# A nanobody against a Thermococcus DUF835 domain-containing protein

The starting design is a nanobody that sits against a helix and neighbouring loops of its target, a DUF835 domain-containing protein from an unclassified Thermococcus. All structures and binding outcomes here come from computation rather than experiment.

Target sequence: MKIFTLGGASGIFLCDHLEKWELFLTLLNSRKGFVISREPLSFVKRRLGSKEVPVLWLTKVEGENSVHPSRLPYLLQTLVDFMRGEDAPKVVLLDGFEYLVLENGFKPVFKFLTSLKDYALLNNTIVLLPLSKKAFDEREYAMLSKEFPRARSRE

Starting design: QVQLVESGGGLVQAGGSLRLSCAASGRTSDISAMGWFRQAPGKERDIVAAITRKIDFEYYADSVKGRFTISRDNAKNTVYLQMNSLKPEDTAVYYCNALLYNRRSASPSFSWGQGTQVTVSS

Structure prediction before any mutation:
């Protein structure tokens, strides 16, 4: 059994795309979950198995369970509504960060993340933020690393 | 269900002002945020401004910052868009939109108004 060292923590935590599902599912054992996904719902359901976890598909296709990447205020409010729901520890998988940056630019998305971090801290929530270091220039990644710690798993 | 009714559109000369209103009715307690979107002929519907209801967050597209102001009256379930220093490029159909949140399913949905035309002549 892997032991996760983020116990009691809250905020936004960077992780590798290869680790995102392992980290999320580990935290989901003790937390209520929410997924923002770049992948189709069928793929996400396969990862979740029988677990009942809300999922929003980050896509330009309008639909009931989707959110357009340009609608940062709606994404923020949805996640805050989730965090303020049931009085329980929470975990959010916020996938699609590079897509959000492509659509909105780095600065608006960074501001969105700092706002989201404040609400995560207030509401006992871990937000996992998968990213590839190569998708960002050195200055952008330095800003991300300074503001957000990395999530780690231990065996 | 939520219904949205826009008003305040019209024809105005460049440099002028308009104030749009969007009144919500129905199950308005589900509303988490409201915003204004616009669509010019042959273009996609783009966000103009949005205001959250349950947190303190306002958003403006770069093209309207400093000229447009979104505000709300929660008692009347109404959102406003004050549009100053209007330009011909602001000509579009303006749509009100509401973000609805279902606490039981933790699922967002949206409701759209029918739109109001804004035309800015040079």
């Amino acid at each position: 059994m892997k032991i996760f060292t983020l116990g009691g923590a809250s905020g936004i935590f960077l992780c590798d795309h290869l680790e995102k599902w392992e980290l999320f599912l580990t935290l989901l054992n003790s937390r209520k979950g929410f997924v923002i996904s770049r992948e189709p719902l069928s793929f996400v359901k396969r990862r979740l198995g029988s677990k009942e976890v809300p999922v929003l598909w980050l896509t330009k296709v309008e639909g009931e369970n989707s959110v357009h990447p340009s609608r940062l205020p709606y994404l923020l409010q949805t996640l805050v509504d989730f965090m303020r729901g049931e009085d329980a520890p929470k975990v959010v998988l916020l996938d699609g960060f590079e897509y959000l940056v492509l659509e909105n630019g780095f600065k608006p998305v960074f501001k969105f993340l700092t706002s989201l971090k404040d609400y995560a801290l207030l509401n006992n929530t871990i937000v996992l933020l998968p990213l590839s270091k190569k998708a960002f220039d050195e200055r952008e990644y330095a800003m991300l690393s300074k503001e957000f710690p990395r999530a780690r798993s231990r065996e | 269900q939520v219904q949205l009714v826009e008003s305040g559109g019209g024809l105005v000369q460049a440099g002028g002002s308009l104030r749009l209103s969007c009144a919500a009715s129905g199950r308005t307690s589900d509303i988490s945020a409201m915003g204004w979107f616009r669509q010019a002929p042959g273009k996609e519907r783009d966000i103009v401004a949005a205001i959250t209801r349950k947190i303190d967050f306002e958003y403006y597209a770069d093209s309207v910052k400093g000229r447009f102001t979104i505000s709300r009256d929660n008692a009347k379930n109404t959102v406003y868009l004050q549009m100053n220093s209007l330009k011909p490029e602001d000509t579009a159909v303006y749509y009100c939109n509401a973000l609805l949140y279902n606490r039981r399913s933790a699922s967002p949905s949206f409701s759209w108004g029918q739109g109001t035309q804004v035309t800015v002549s040079s």

Residues are numbered sequentially along each chain, without an antibody numbering scheme. Target Tyr74 is surrounded by binder Ala33, Gly35, Asn97, Leu99 and Phe110. Of the binder's three loops, CDR1 also reaches target Gln77 and Asp81, CDR2 follows the target helix from Pro73 to Arg84, and CDR3 extends to target Phe34, Pro54 and Leu56.

Each variant makes one substitution in the current lead, the best binder design so far.

## CDR3 and the helix-facing CDR2

Q: Does Pro108 to Ala affect how the nanobody binds?

A: It seems to: predicted binding weakens. The CDR3 proline rests against target Leu56, whereas the alanine variant cannot be placed reliably on the target. Losing the ring may cost packing or loop rigidity in this particular sequence. The starting design remains the current lead.

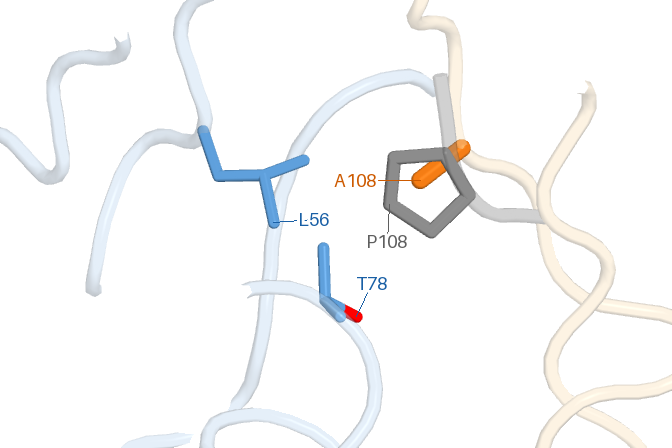
Pro108 to Ala near target Leu56 and Thr78, with the old side chain gray, the new one orange and target residues blue. Dashes in these pictures mark polar contacts in a single prediction; only those that persist from model to model count as bonds in the text.

Q: If only variants that improve binding are kept, does Arg53 to Trp qualify?

A: It qualifies; predicted binding goes up. In CDR2, arginine only grazes target Gln77, while tryptophan hydrogen-bonds to it through the binder's backbone. Binder Ile47, Ala50 and Lys54 also gain packing against target Ser70, Tyr74 and Gln77, respectively. The aromatic side chain may therefore help indirectly, by changing how the loop settles. Trp53 is carried forward.

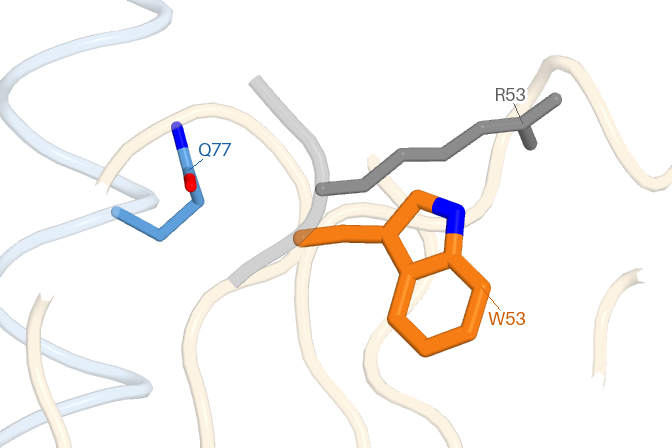
Arg53 to Trp beside target Gln77.

Q: Is the Ile55 to Leu variant a stronger or weaker binder than the current lead?

A: A far weaker one, by prediction. Isoleucine fits against a hydrophobic patch of target Leu76, Val80 and Tyr119, and with leucine no dependable complex emerges. The two side chains match in size but branch at different carbons, suggesting that shape matters here. Ile55 stays.

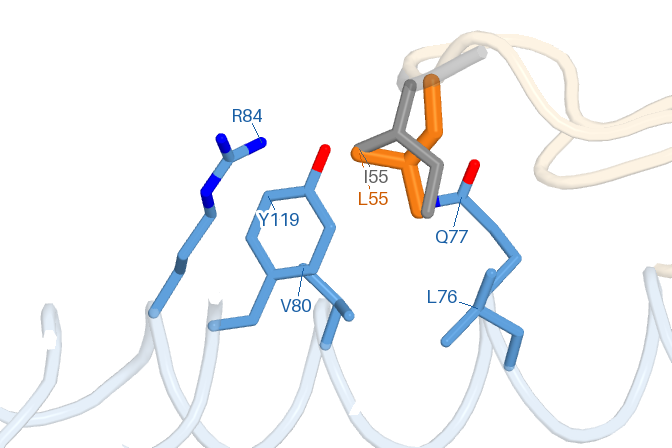
Ile55 to Leu near target Leu76, Val80 and Tyr119.

Q: With Trp53 now in the binder, rank Pro108 to Ala against the current lead: which binds more strongly?

A: The variant is predicted to be stronger. Proline's packing against target Leu56 gives way to hydrogen bonds with target Asn65, including one between the two backbones. Alanine has the backbone NH that proline lacks, and more freedom to turn, which may permit this pairing. Since the same substitution hurts the starting design, its effect evidently depends on binder residue 53. Ala108 is carried forward.

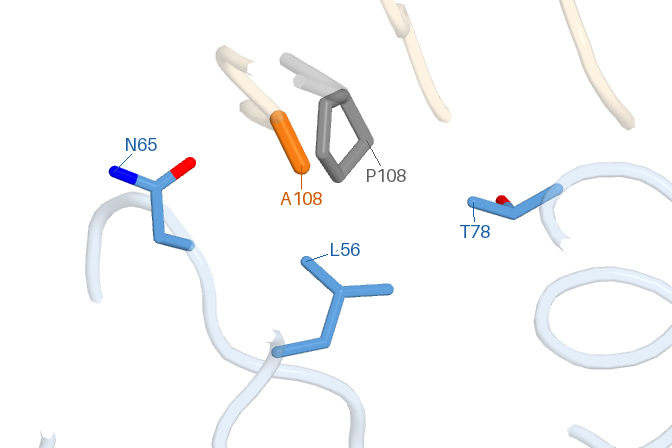
Pro108 to Ala near target Leu56, Asn65 and Thr78.

Q: Is binding preserved in the Phe57 to Tyr variant?

A: No, predicted binding falls sharply. The CDR2 phenylalanine lies against target Leu72, Pro73, Leu76, Phe112 and Ser115, while the variant has no convincing placement. Tyrosine's added hydroxyl may be hard to accommodate in such largely nonpolar surroundings. Phe57 stays.

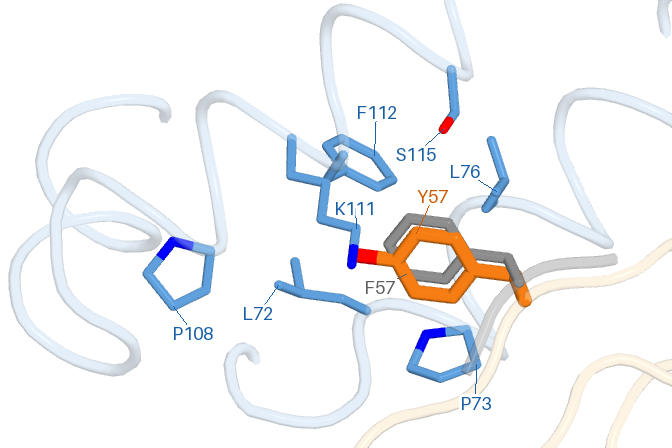
Phe57 to Tyr near target Leu72, Pro73, Leu76, Phe112 and Ser115.

## CDR3 along the target loop

Q: Does Ser107 to Lys make a difference to binding?

A: It appears to: modelled binding weakens. Serine hydrogen-bonds to target Glu64, whereas lysine merely brushes target Glu64 and Asn65. Despite the opposite charges, no salt bridge forms, perhaps because the longer side chain is poorly positioned. Ser107 stays.

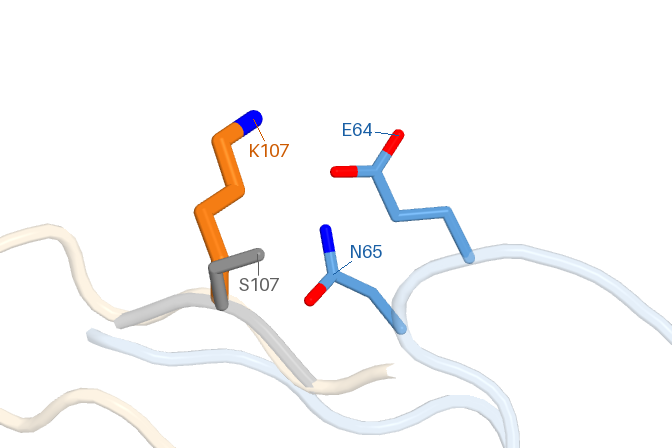
Ser107 to Lys beside target Glu64 and Asn65.

Q: Does Phe110 to Tyr qualify as an improvement?

A: It does; computed binding goes up. In the current lead, phenylalanine only skims target Glu62, Gly63 and Arg71. Tyrosine hydrogen-bonds to the backbone of target Ser66 and packs against both that residue and target Tyr74. Here the added hydroxyl has a polar partner, which probably anchors the ring. Tyr110 is carried forward.

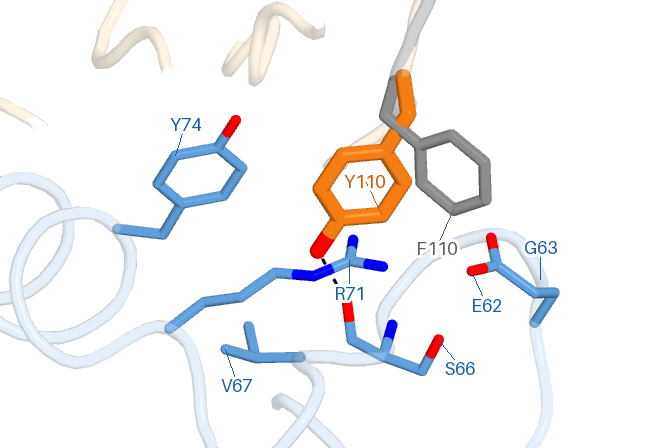
Phe110 to Tyr near target Glu62, Gly63, Ser66, Arg71 and Tyr74.

## Around the target helix

Q: Which better describes the Lys54 to Asn variant, stronger or weaker than the current lead?

A: Neither; it is predicted to bind about equally. Asparagine keeps the backbone hydrogen bond to target Gln77 but gives up lysine's packing and its salt bridge with target Asp81. Binder Ile55 also loses a backbone hydrogen bond to target Gln77, while binder Tyr101 gains contact with target Asp81. The salt bridge may contribute little, or its loss may be offset. Lys54 stays.

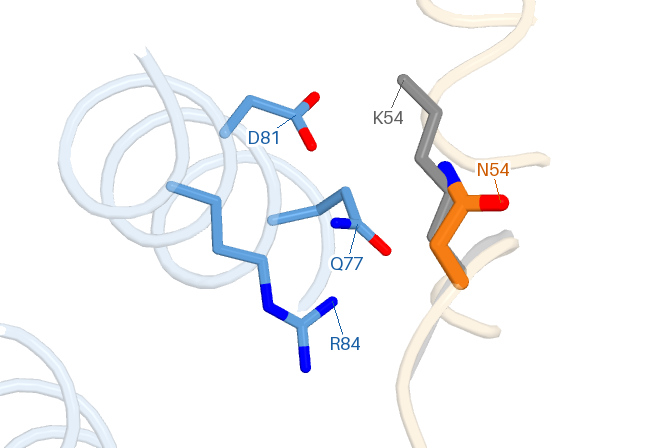
Lys54 to Asn near target Gln77, Asp81 and Arg84.

Q: Rank Tyr101 to Phe against the current lead: which binds more strongly?

A: Neither; the predictions look equivalent. Both rings rest on target Phe34 and Thr78, suggesting that the hydroxyl adds little at this CDR3 position. Tyr101 stays.

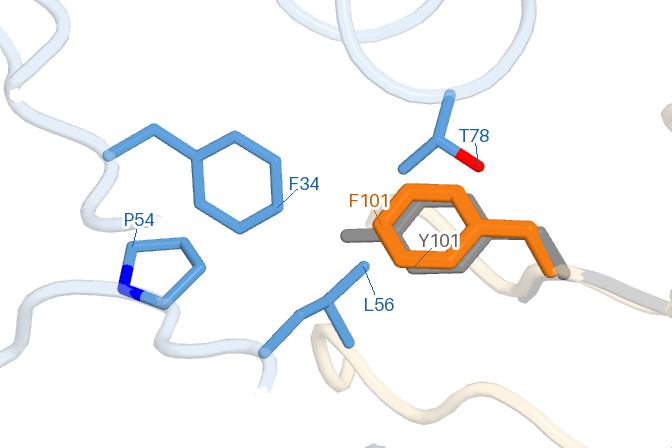
Tyr101 to Phe near target Phe34 and Thr78.

Q: Is binding preserved with Thr52 to Leu?

A: Preserved and improved, according to the prediction. Both side chains contact target Pro73 and Gln77, but the surroundings shift. Binder Ile47 moves from target Ser70 and Arg71 to Pro73, which binder Ala50 leaves. Binder Phe37 gains packing against target Tyr74, and the backbone of binder Lys54 hydrogen-bonds to target Arg84. The larger, nonpolar leucine may seat CDR2 better on the helix. Leu52 is carried forward.

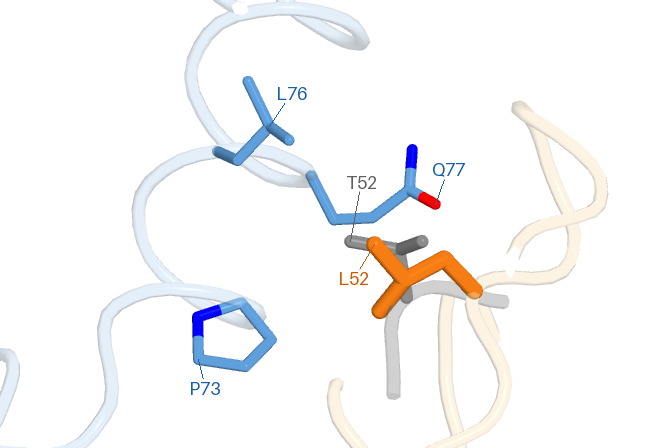
Thr52 to Leu near target Pro73, Leu76 and Gln77.

## The CDR3 and CDR1 surfaces

Q: Does Ser109 to His affect binding?

A: It seems to: predicted binding weakens greatly. Serine sits against target Glu64, while histidine finds no lasting contact, and binder Ala108 loses its hydrogen bonds to target Asn65. The bulkier ring probably disturbs the pairing of the two loops. Ser109 stays.

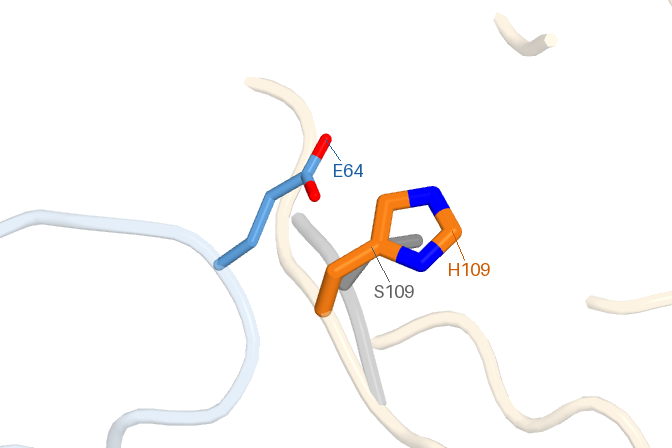
Ser109 to His beside target Glu64.

Q: If a variant must improve binding to earn a place, does Ala106 to Trp qualify?

A: It doesn't; modelled binding drops steeply. Tryptophan touches target Pro54 just as alanine does, gaining no new partner, and binder Ser109 loses contact with target Glu64. The extra bulk may displace CDR3, though these contacts only partly explain so large a loss. Ala106 stays.

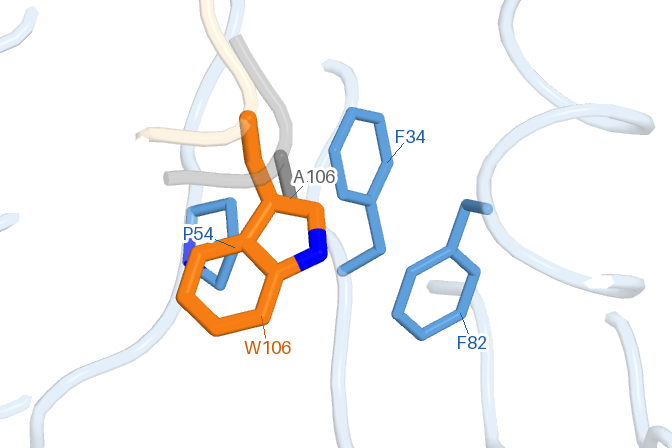
Ala106 to Trp near target Phe34, Pro54 and Phe82.

Q: Does Tyr110 to Asp give a stronger or weaker binder than the current lead?

A: A much weaker one is predicted. Aspartate forms a salt bridge with target Arg71 but surrenders tyrosine's contacts with target Ser66 and Tyr74. Binder Ala108 and Ser109 also lose their hold on target Asn65 and Glu64, suggesting that tyrosine supports this whole stretch. Tyr110 stays.

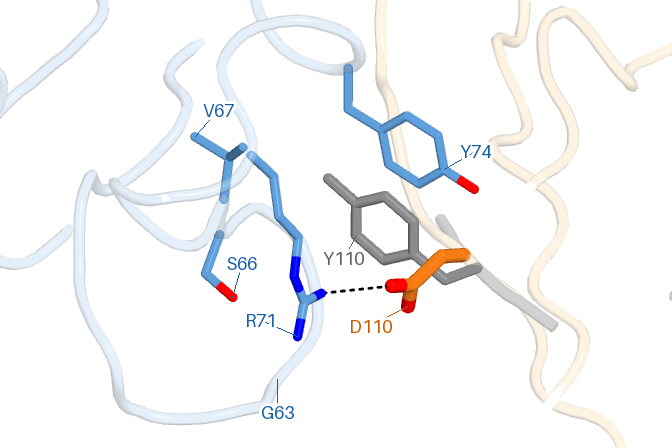
Tyr110 to Asp near target Ser66, Arg71 and Tyr74.

Q: Which binds more strongly, the Ser32 to Arg variant or the current lead?

A: The current lead, by a wide predicted margin. In CDR1, serine hydrogen-bonds to target Asp81. Arginine makes a salt bridge there instead and packs against target Gln77 and Asp81. Binder Ile55 gains contact with target Gln77, while binder Ser109 leaves target Glu64. The local contacts do not explain the loss, though the long side chain might shift the whole nanobody. Ser32 stays.

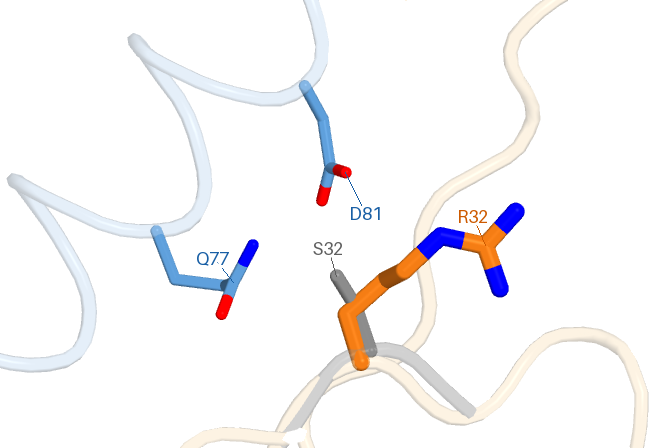
Ser32 to Arg near target Gln77 and Asp81.

Q: Is binding maintained in the Ser107 to Pro variant?

A: No, computed binding is greatly reduced. Serine now only grazes target Asn65, whereas proline packs against target Phe34, Pro54, Leu56 and Thr78. However, binder Ala108 trades a hydrogen bond to target Asn65 for contact with target Leu56, and binder Tyr101 and Ala106 lose target Thr78 and Pro54, respectively. Together with the lysine result, this suggests that the loop's shape depends on a small, unconstrained residue here. Ser107 stays.

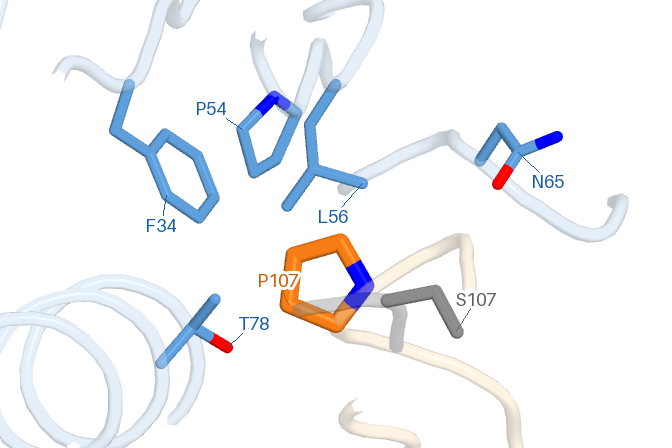
Ser107 to Pro near target Phe34, Pro54, Leu56, Asn65 and Thr78.

## The whole interface

The best design combines Thr52 to Leu, Arg53 to Trp, Pro108 to Ala and Phe110 to Tyr. Its interface is confidently modelled, and its predicted binding is far better than that of the starting design.

Final design: QVQLVESGGGLVQAGGSLRLSCAASGRTSDISAMGWFRQAPGKERDIVAAILWKIDFEYYADSVKGRFTISRDNAKNTVYLQMNSLKPEDTAVYYCNALLYNRRSASASYSWGQGTQVTVSS

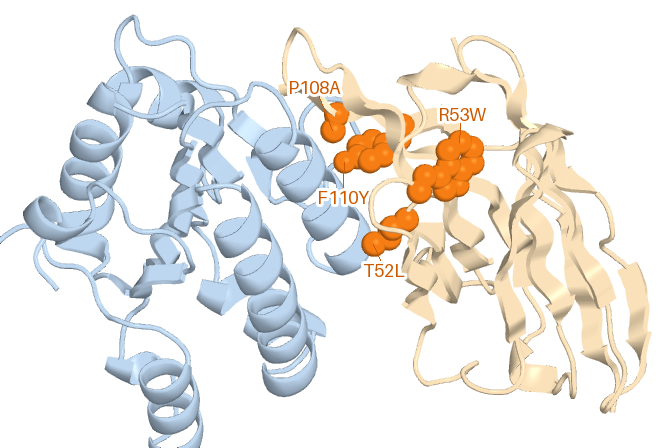
The final complex, with the target pale blue, the binder pale orange and side chains that differ from the start as orange spheres.

The predictions favor a binder that surrounds target Tyr74 and holds both its helix and the target loop from Glu64 to Ser66. In the binder's CDR2, they favor hydrophobic residues of particular shapes: leucine at 52, tryptophan at 53, isoleucine at 55 and phenylalanine at 57. In CDR3, they favor tyrosine at 110 for packing and hydrogen bonding, and small residues from 106 to 109, including alanine at 108 once Trp53 is present. The binder's charge at 54 and hydroxyl at 101 appear dispensable.

They disfavor bulky replacements at binder positions 32, 106 and 109, lysine or proline at 107, and even the conservative substitutions tried at 55 and 57. New salt bridges from binder positions 32 and 110 both accompany large predicted losses, so an added contact is best judged by what happens to the rest of the interface.